Design review of a nanobody against a Streptomyces NTF2 family protein

The target is a nuclear transport factor 2 family protein, or possibly one domain of it, from an unclassified Streptomyces. Its site centres on a helical stretch carrying the charged E56, D59 and R60 and the nonpolar W61 and M64. Beside these lie F40, W49, L70 and L95 on strands, and L45, R69 and R96 in loops.

Target sequence: MHRDRRAALDTVADAFGRAWTDGAWDAYFALYADDFVFEFPSPPLTGRWTGREAVEHRDRWRAMFEAGRLTTTGEDLRLYDGSWVVTCNHGEGVLRGKPYKGLLTSVFHRIDERGRIVEYREFLGGLTKPV

Starting nanobody: QVQLVESGGGLVRPGGSLRLSCAASGSLEDFDIMGWYRQAPGKQRELVARIVINGNTDYADSVKGRFTISRDNAKNAVYLQMNSLKPEDTAVYYCNAFSFLEGFKDYWGQGTQVTVSS

A model of the two together, with the target as the first chain:
Amino acid sequence: MHRDRRAALDTVADAFGRAWTDGAWDAYFALYADDFVFEFPSPPLTGRWTGREAVEHRDRWRAMFEAGRLTTTGEDLRLYDGSWVVTCNHGEGVLRGKPYKGLLTSVFHRIDERGRIVEYREFLGGLTKPV
Amino acid sequence: QVQLVESGGGLVRPGGSLRLSCAASGSLEDFDIMGWYRQAPGKQRELVARIVINGNTDYADSVKGRFTISRDNAKNAVYLQMNSLKPEDTAVYYCNAFSFLEGFKDYWGQGTQVTVSS
């Protein structure tokens, strides 16, 4: 791992953490490139967006955290590979009016050469079952 | 299965007011975000205002201070109060409901025409 790249990846992961810890969403969103991929590649939540749609779905995603519909309450693991940082996180949420704990997520951030986020990819574990 | 029905559109002079209503067939608590979009001829549909289930609101810059979104859970309805209307507000207005946890599911009404003209 190149040390300059490692520091840029840590800046991203730390800003992500402060977004759900401190509500610092504007600072986190400022790290994104103008064009980025916003993606949930596997059920139960599936979607992949670019351009205006990526911005819209990212804003909706933030709104869910601010509303308490999904939360991340801790980072359990941080991994690095090339231009990627992966955080494995735990949290809680409300599904169909019932609270739950033990929501596990794996969140992948990829950066470009300037350290800007060009891809957000999230996998949710244990949240819902296939229909 | 989910139905959204808009009402309250019409013809109004510049500076006038209209109140749009969106009645939902299901409980508003089933949706994470509700909102109003508009589409003028030859333009892309754009977000006008949204209300999140926690009560937070957001507005397009072009309507801030003139439009107010609200909801009434008892009437199962969402409203858009539009004041100080301008010709640039002329569009078809669509009610939207969004469910994040149902797989990024959007529901749309059929739209109601708003025309601002002398």

All structures and binding outcomes here were computed, and none was measured. Numbering runs sequentially along each chain and follows no antibody scheme. Every swap was in the nanobody, and each variant was compared with the reference, the best design up to that point.

With R50G/N54D/E102R present, the nanobody's hold was predicted to loosen greatly. In the starting design, CDR2's R50 lay near the like charge of the target's R62, and N54 rested on the target's A67. CDR3's E102 grazed the target's R96. The variant had no reliable pose, but a charge at 54 and an arginine facing R96 may have outweighed any relief at 50.

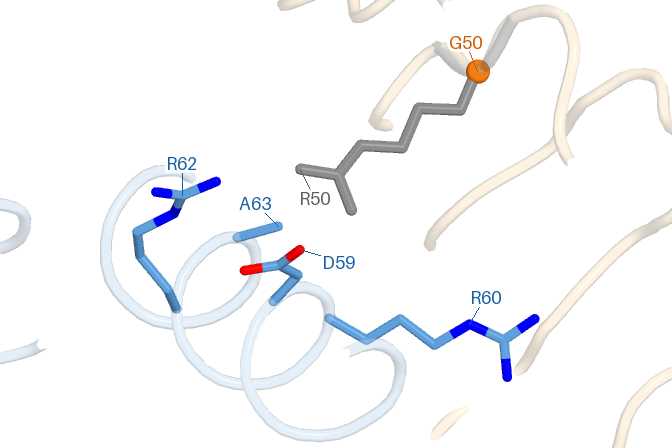
R50G laid onto the earlier pose near the target's D59, R60, R62 and A63, with the old side chain gray, the new orange and target residues blue. Dashes in these pictures mark polar contacts in a single prediction; a bond that most other predictions lack is treated as absent in the text.

Our calculations indicated that I33R/R50K/N54D strongly disfavored complex formation. CDR1's I33 had packed against the target's R60 and M64, so arginine there would replace a compact nonpolar group with a positive charge beside R60. That is a plausible cost, though the two CDR2 swaps came with it and no dependable pose emerged.

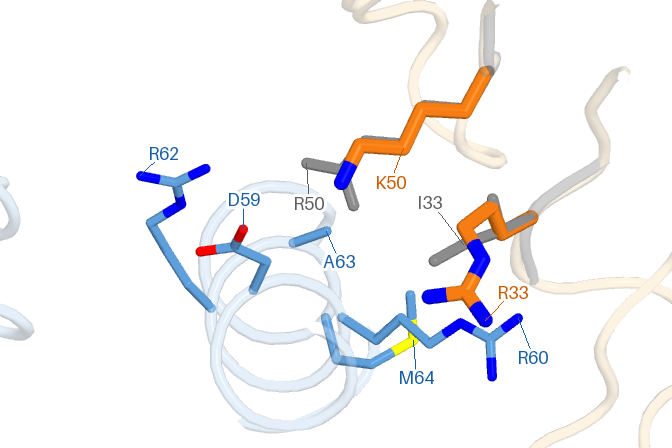
I33R and R50K laid onto the earlier pose near the target's D59, R60, R62 and M64.

The D32G/I33Q/F104L variant's predicted affinity was far below the reference's. CDR1's D32 had paired with the target's R69 and leaned on M64, while CDR3's F104 covered the target's F40, L45, T46 and W49. The new placement was uncertain. Glycine cannot form that salt bridge, glutamine makes position 33 polar, and leucine offers less surface than a ring, so all three could have contributed.

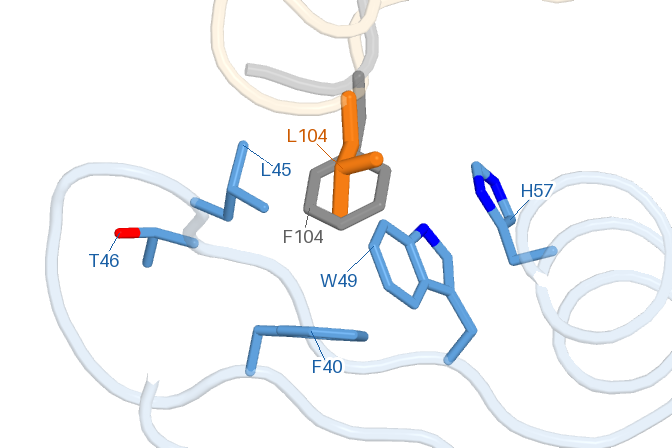
F104L with the target's F40, L45, T46 and W49.

The computed effect of N56P/G103S/D106H on affinity was severely detrimental. CDR2's N56 had no lasting contact, and CDR3's G103 only brushed the target's P44, L45 and T46. D106, also in CDR3, had formed a salt bridge with the target's R60, which a mostly neutral histidine would not replace. The other swaps may have constrained the backbone, but no trustworthy pose was available to tell.

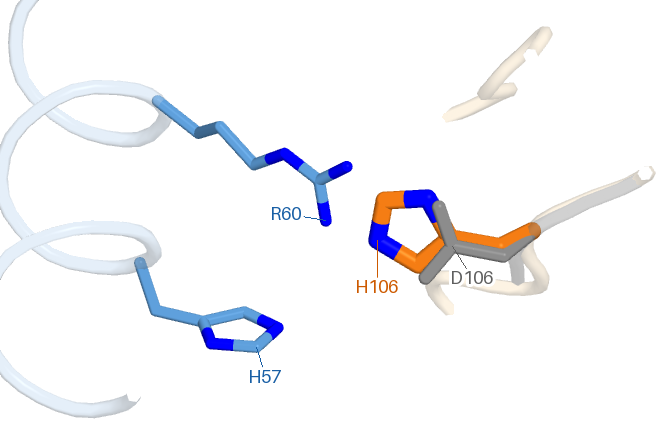
D106H laid onto the earlier pose beside the target's H57 and R60.

Against the target, R50D/F98N made for a much worse predicted binder, with no settled pose. Aspartate removed the nanobody's positive charge near the target's R62 but would put a negative one near D59. In CDR3, asparagine took away the F98 ring that had lain against the target's R60. Aromatic rings pack well on arginine, so that loss may have mattered.

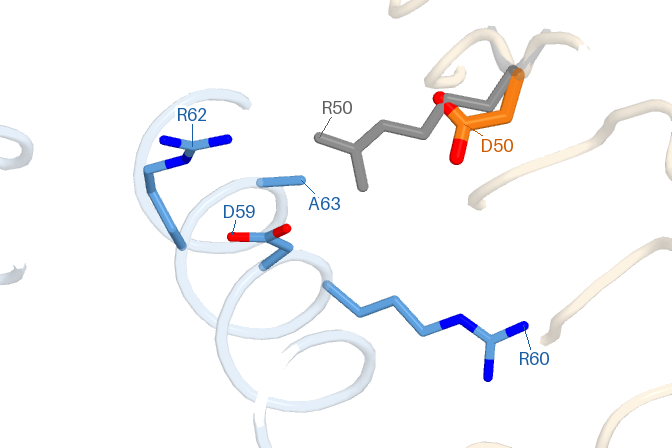
R50D laid onto the earlier pose near the target's D59, R60 and R62.

With D32R/D106Q, the modelled interaction was badly undermined. Both nanobody aspartates had paired with target arginines, D32 with R69 and D106 with R60. One charge was now reversed and the other neutralized. The variant could not be placed reliably, as might be expected if these arginines need acidic partners.

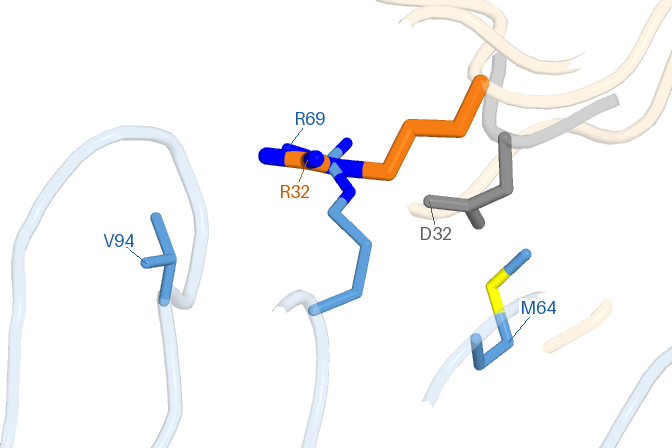
D32R laid onto the earlier pose near the target's M64, R69 and V94.

Given E29L/L101F, the nanobody's hold was predicted to tighten. CDR3's L101 had packed only against the target's L95, whereas phenylalanine also reached R69 and L70. In CDR1, position 29 traded a glancing contact with the target's R69 for one with R96, and CDR2's V52 came away from the target's A63. The ring's wider coverage seemed the likelier source of the gain, though neither swap was tested alone. Both were carried forward in the new reference.

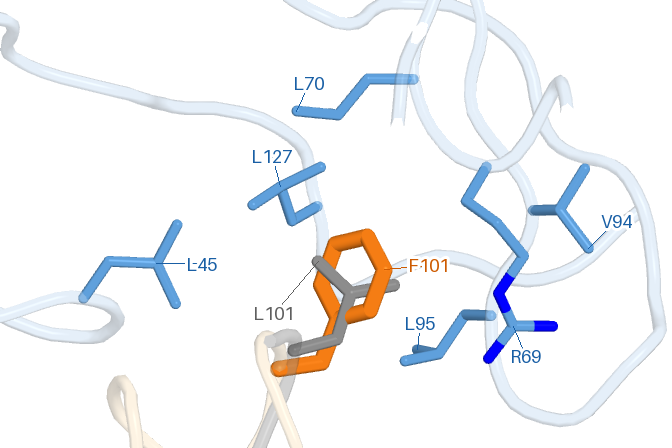
L101F with the target's R69, L70 and L95.

By our calculations, D32E/G103R weighed heavily against complex formation. E32 kept the packing on the target's M64 and the salt bridge to R69, and R103 only skimmed the target's P44 and T46. Elsewhere, the nanobody's R50 gained a salt bridge to the target's D59, but framework R45 lost its backbone hydrogen bond to the target's R52, and F101 left R69. A longer acid or a bulky replacement for glycine may have shifted the fit, although these contacts hardly explain so large a drop.

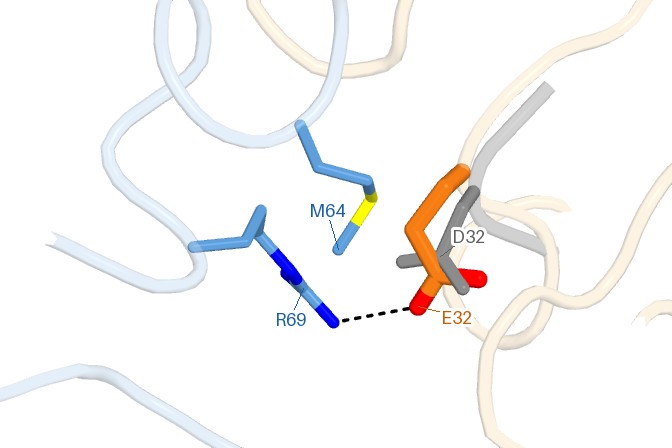
D32E with the target's M64 and R69.

The D30R/D58K/S99L variant's computed affinity was higher than the reference's. CDR2's D58 had made no lasting contact, while K58 formed a salt bridge with the target's D59, as R50 now did too. CDR1's R30 gave up the aspartate's faint contact with the target's R96 and G97, and CDR3's position 99 had no steady partner before or after. The nanobody's L29 settled onto the target's R96 and V52 returned to A63, while I53 left R69. Charge matching at D59 was the most visible explanation, but indirect effects from 30 and 99 remained possible. This variant became the reference, with all three swaps kept.

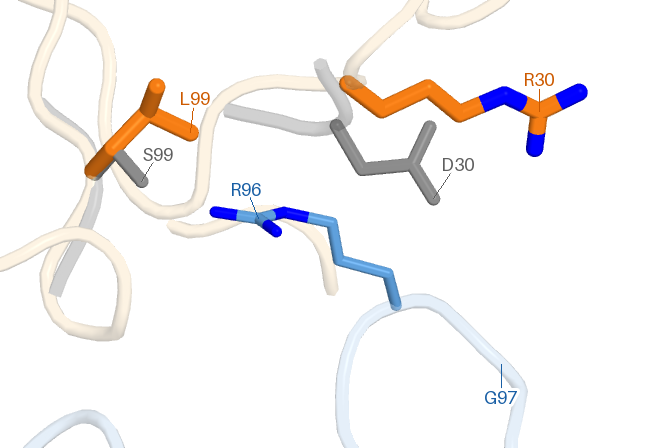
D30R and S99L with the target's R96 and G97.

The expected effect of L29M/F100M/F101L on affinity was strongly detrimental. CDR3's F100 had contacted the target's L45, R60, W61, M64 and L70, and methionine retained only W61 and M64. L101 kept the target's R69 and L70 and added V94 and a backbone hydrogen bond to R96, but lost M64 and L95. The nanobody's M29 and E102 lost their packing and salt bridge, respectively, with the target's R96, and E102 bonded to the G97 backbone instead. The new hydrogen bonds apparently could not make up for these losses.

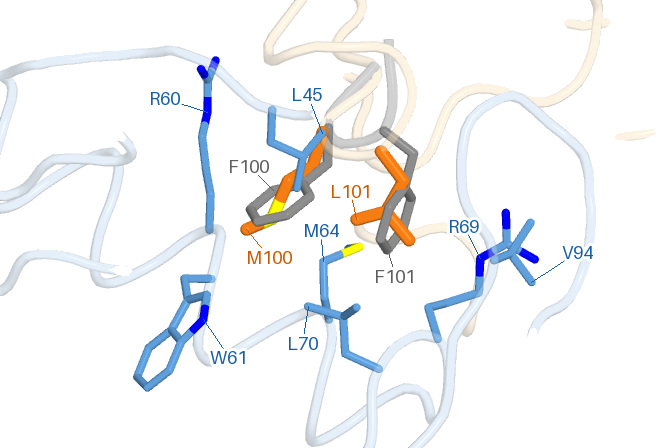
F101L and F100M with the target's L45, R60, W61, M64, R69 and L70.

N54L/F98D/F101W made for a far poorer binder in the prediction, and its pose was unresolved. In the reference, N54 lay on the target's A67, F98 on H57 and R60, and F101 among M64, R69, L70 and L95. Aspartate could in principle pair with R60 but lacks the ring's packing surface, and tryptophan may have been too large. The part played by L54 was unclear.

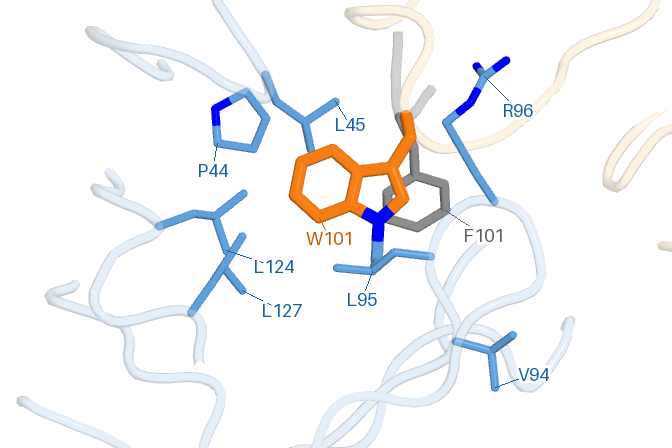
F101W with the target's L45, V94, L95 and R96.

Owing to F98Y/F100L, the computed interaction was greatly weakened. Y98 stayed on the target's R60 but lost H57, and L100, like methionine before it, held only W61 and M64. Framework Y37 and Q44 lost hydrogen bonds to the target's E56 and R52, respectively, and L29 left R96. The nanobody's R45 gained a salt bridge to E56 but pressed against the like-charged R52. The repeated shrinkage at 100 suggested that this position needs a ring, though the tyrosine could share the blame.

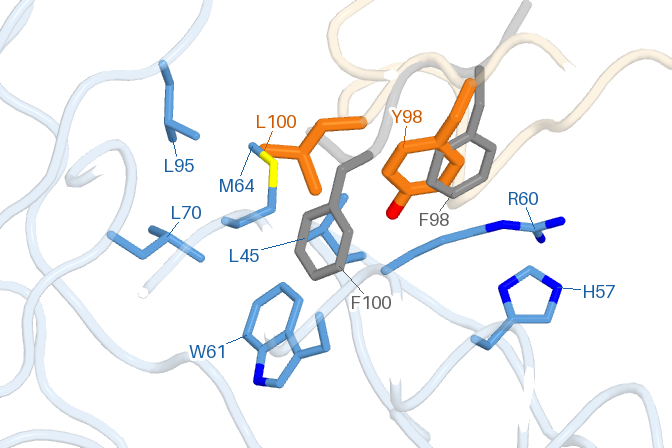
F100L and F98Y with the target's L45, H57, R60, W61, M64 and L70.

Once I33S/F104V/D106S was present, the predicted hold loosened sharply, and no convincing pose remained. Serine at 33 would give up packing on the target's R60 and M64, and serine at 106 the salt bridge to R60. Valine could cover little of the target patch under F104, formed by F40, L45, T46, G47 and W49. The three likely costs could not be separated.

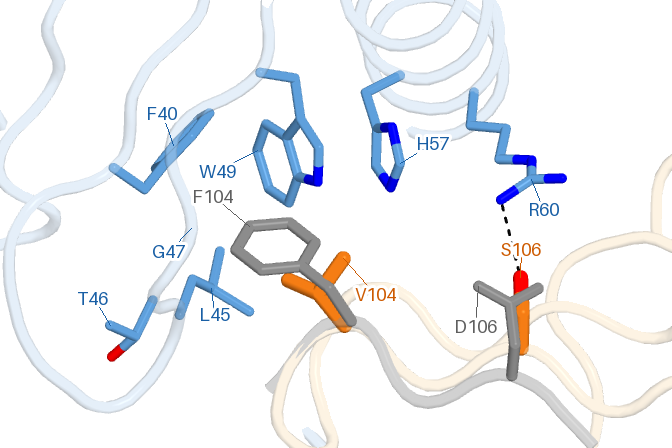
F104V and D106S with the target's F40, L45, W49, H57 and R60.

Calculations showed L29G/V52R to be highly unfavorable to complex formation. L29 had packed on the target's R96, which glycine has no side chain to do. V52 had sat against the target's small A63, where a long, charged arginine may not fit. Both explanations were tentative, since the variant found no stable placement.

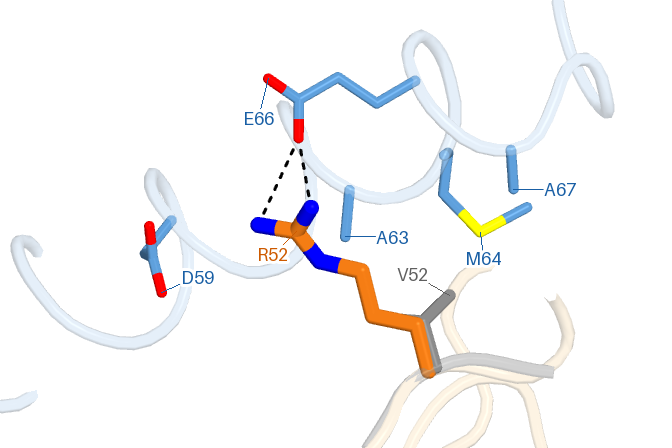
V52R with the target's D59, A63, M64 and E66.

For F98E/F101I, modelled affinity fell well below the reference's, and the pose was again doubtful. Glutamate replaced the ring lying on the target's H57 and R60, and isoleucine the ring spanning M64, R69, L70 and L95. As with aspartate earlier, an acid at 98 did not rescue the variant, perhaps because packing counts for more than charge there.

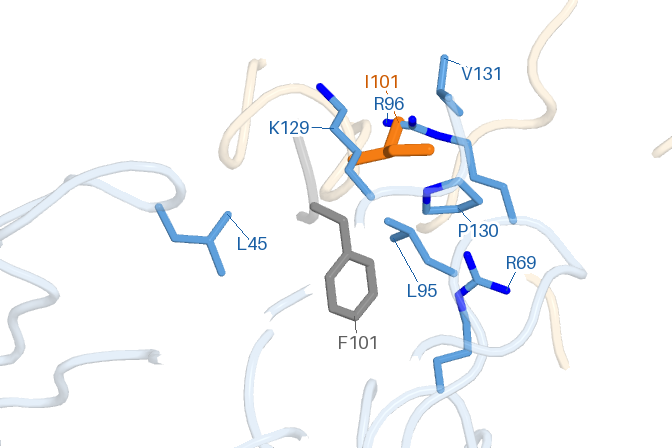
F101I laid onto the earlier pose near the target's L45, R69, L95 and R96.

The predicted effect of R50F/V52R/N54D on affinity was very harmful. Phenylalanine removed the charge with which R50 paired with the target's D59, while the other swaps put charged groups where V52 and N54 had met the target's A63 and A67. With no credible pose, a poor match between CDR2 and this helix could only be inferred.

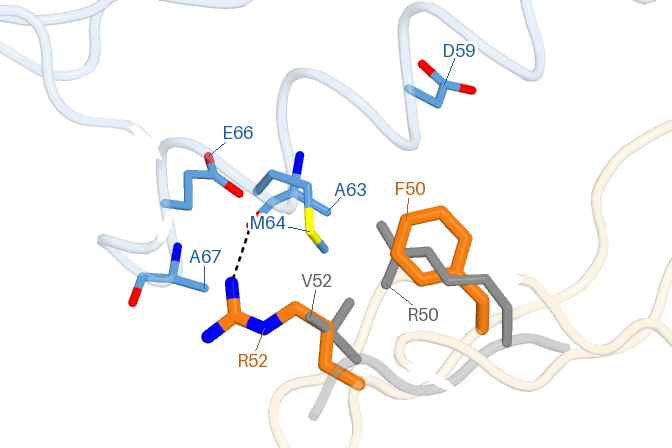
V52R and R50F with the target's D59, A63, E66 and A67.

The best design overall carried E29L/D30R/D58K/S99L/L101F. It was predicted to bind far better than the starting nanobody, and its interface was modelled with confidence.

Final nanobody: QVQLVESGGGLVRPGGSLRLSCAASGSLLRFDIMGWYRQAPGKQRELVARIVINGNTKYADSVKGRFTISRDNAKNAVYLQMNSLKPEDTAVYYCNAFLFFEGFKDYWGQGTQVTVSS

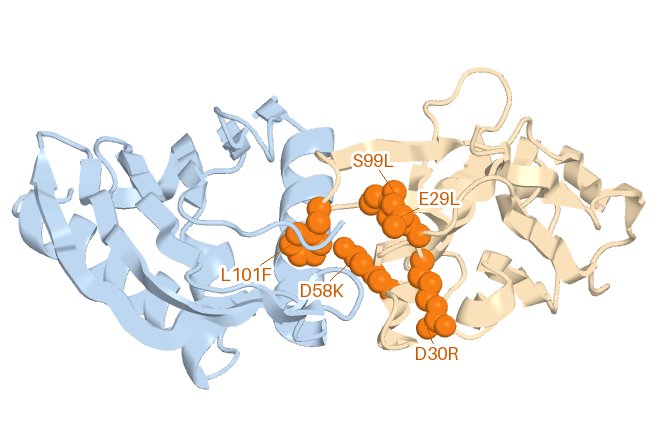
The final complex, with the target pale blue, the nanobody pale orange and side chains that differ from the start as orange spheres.

Since every variant combined swaps, the preferences at single positions are inferences. The predictions favor an interface built on CDR3 phenylalanines: F98 on the target's H57 and R60, F100 against L45, W61, M64 and L70, F101 reaching R69, L70 and L95, and F104 over F40, L45 and W49. Around these, they favor nonpolar L29, I33 and V52 against the target's R96, M64 and A63, respectively, and a neutral N54 on A67.

They also favor matched charges, with the nanobody's D32, E102 and D106 facing the target's R69, R96 and R60, and its R50 and K58 facing D59. Framework Y37, Q44 and R45 added hydrogen bonds in the best model and were never varied. The changes to avoid, on these predictions, are replacing the phenylalanines, removing the paired charges, adding a side chain at G103, and putting charged groups where the nanobody meets the target's helix alanines.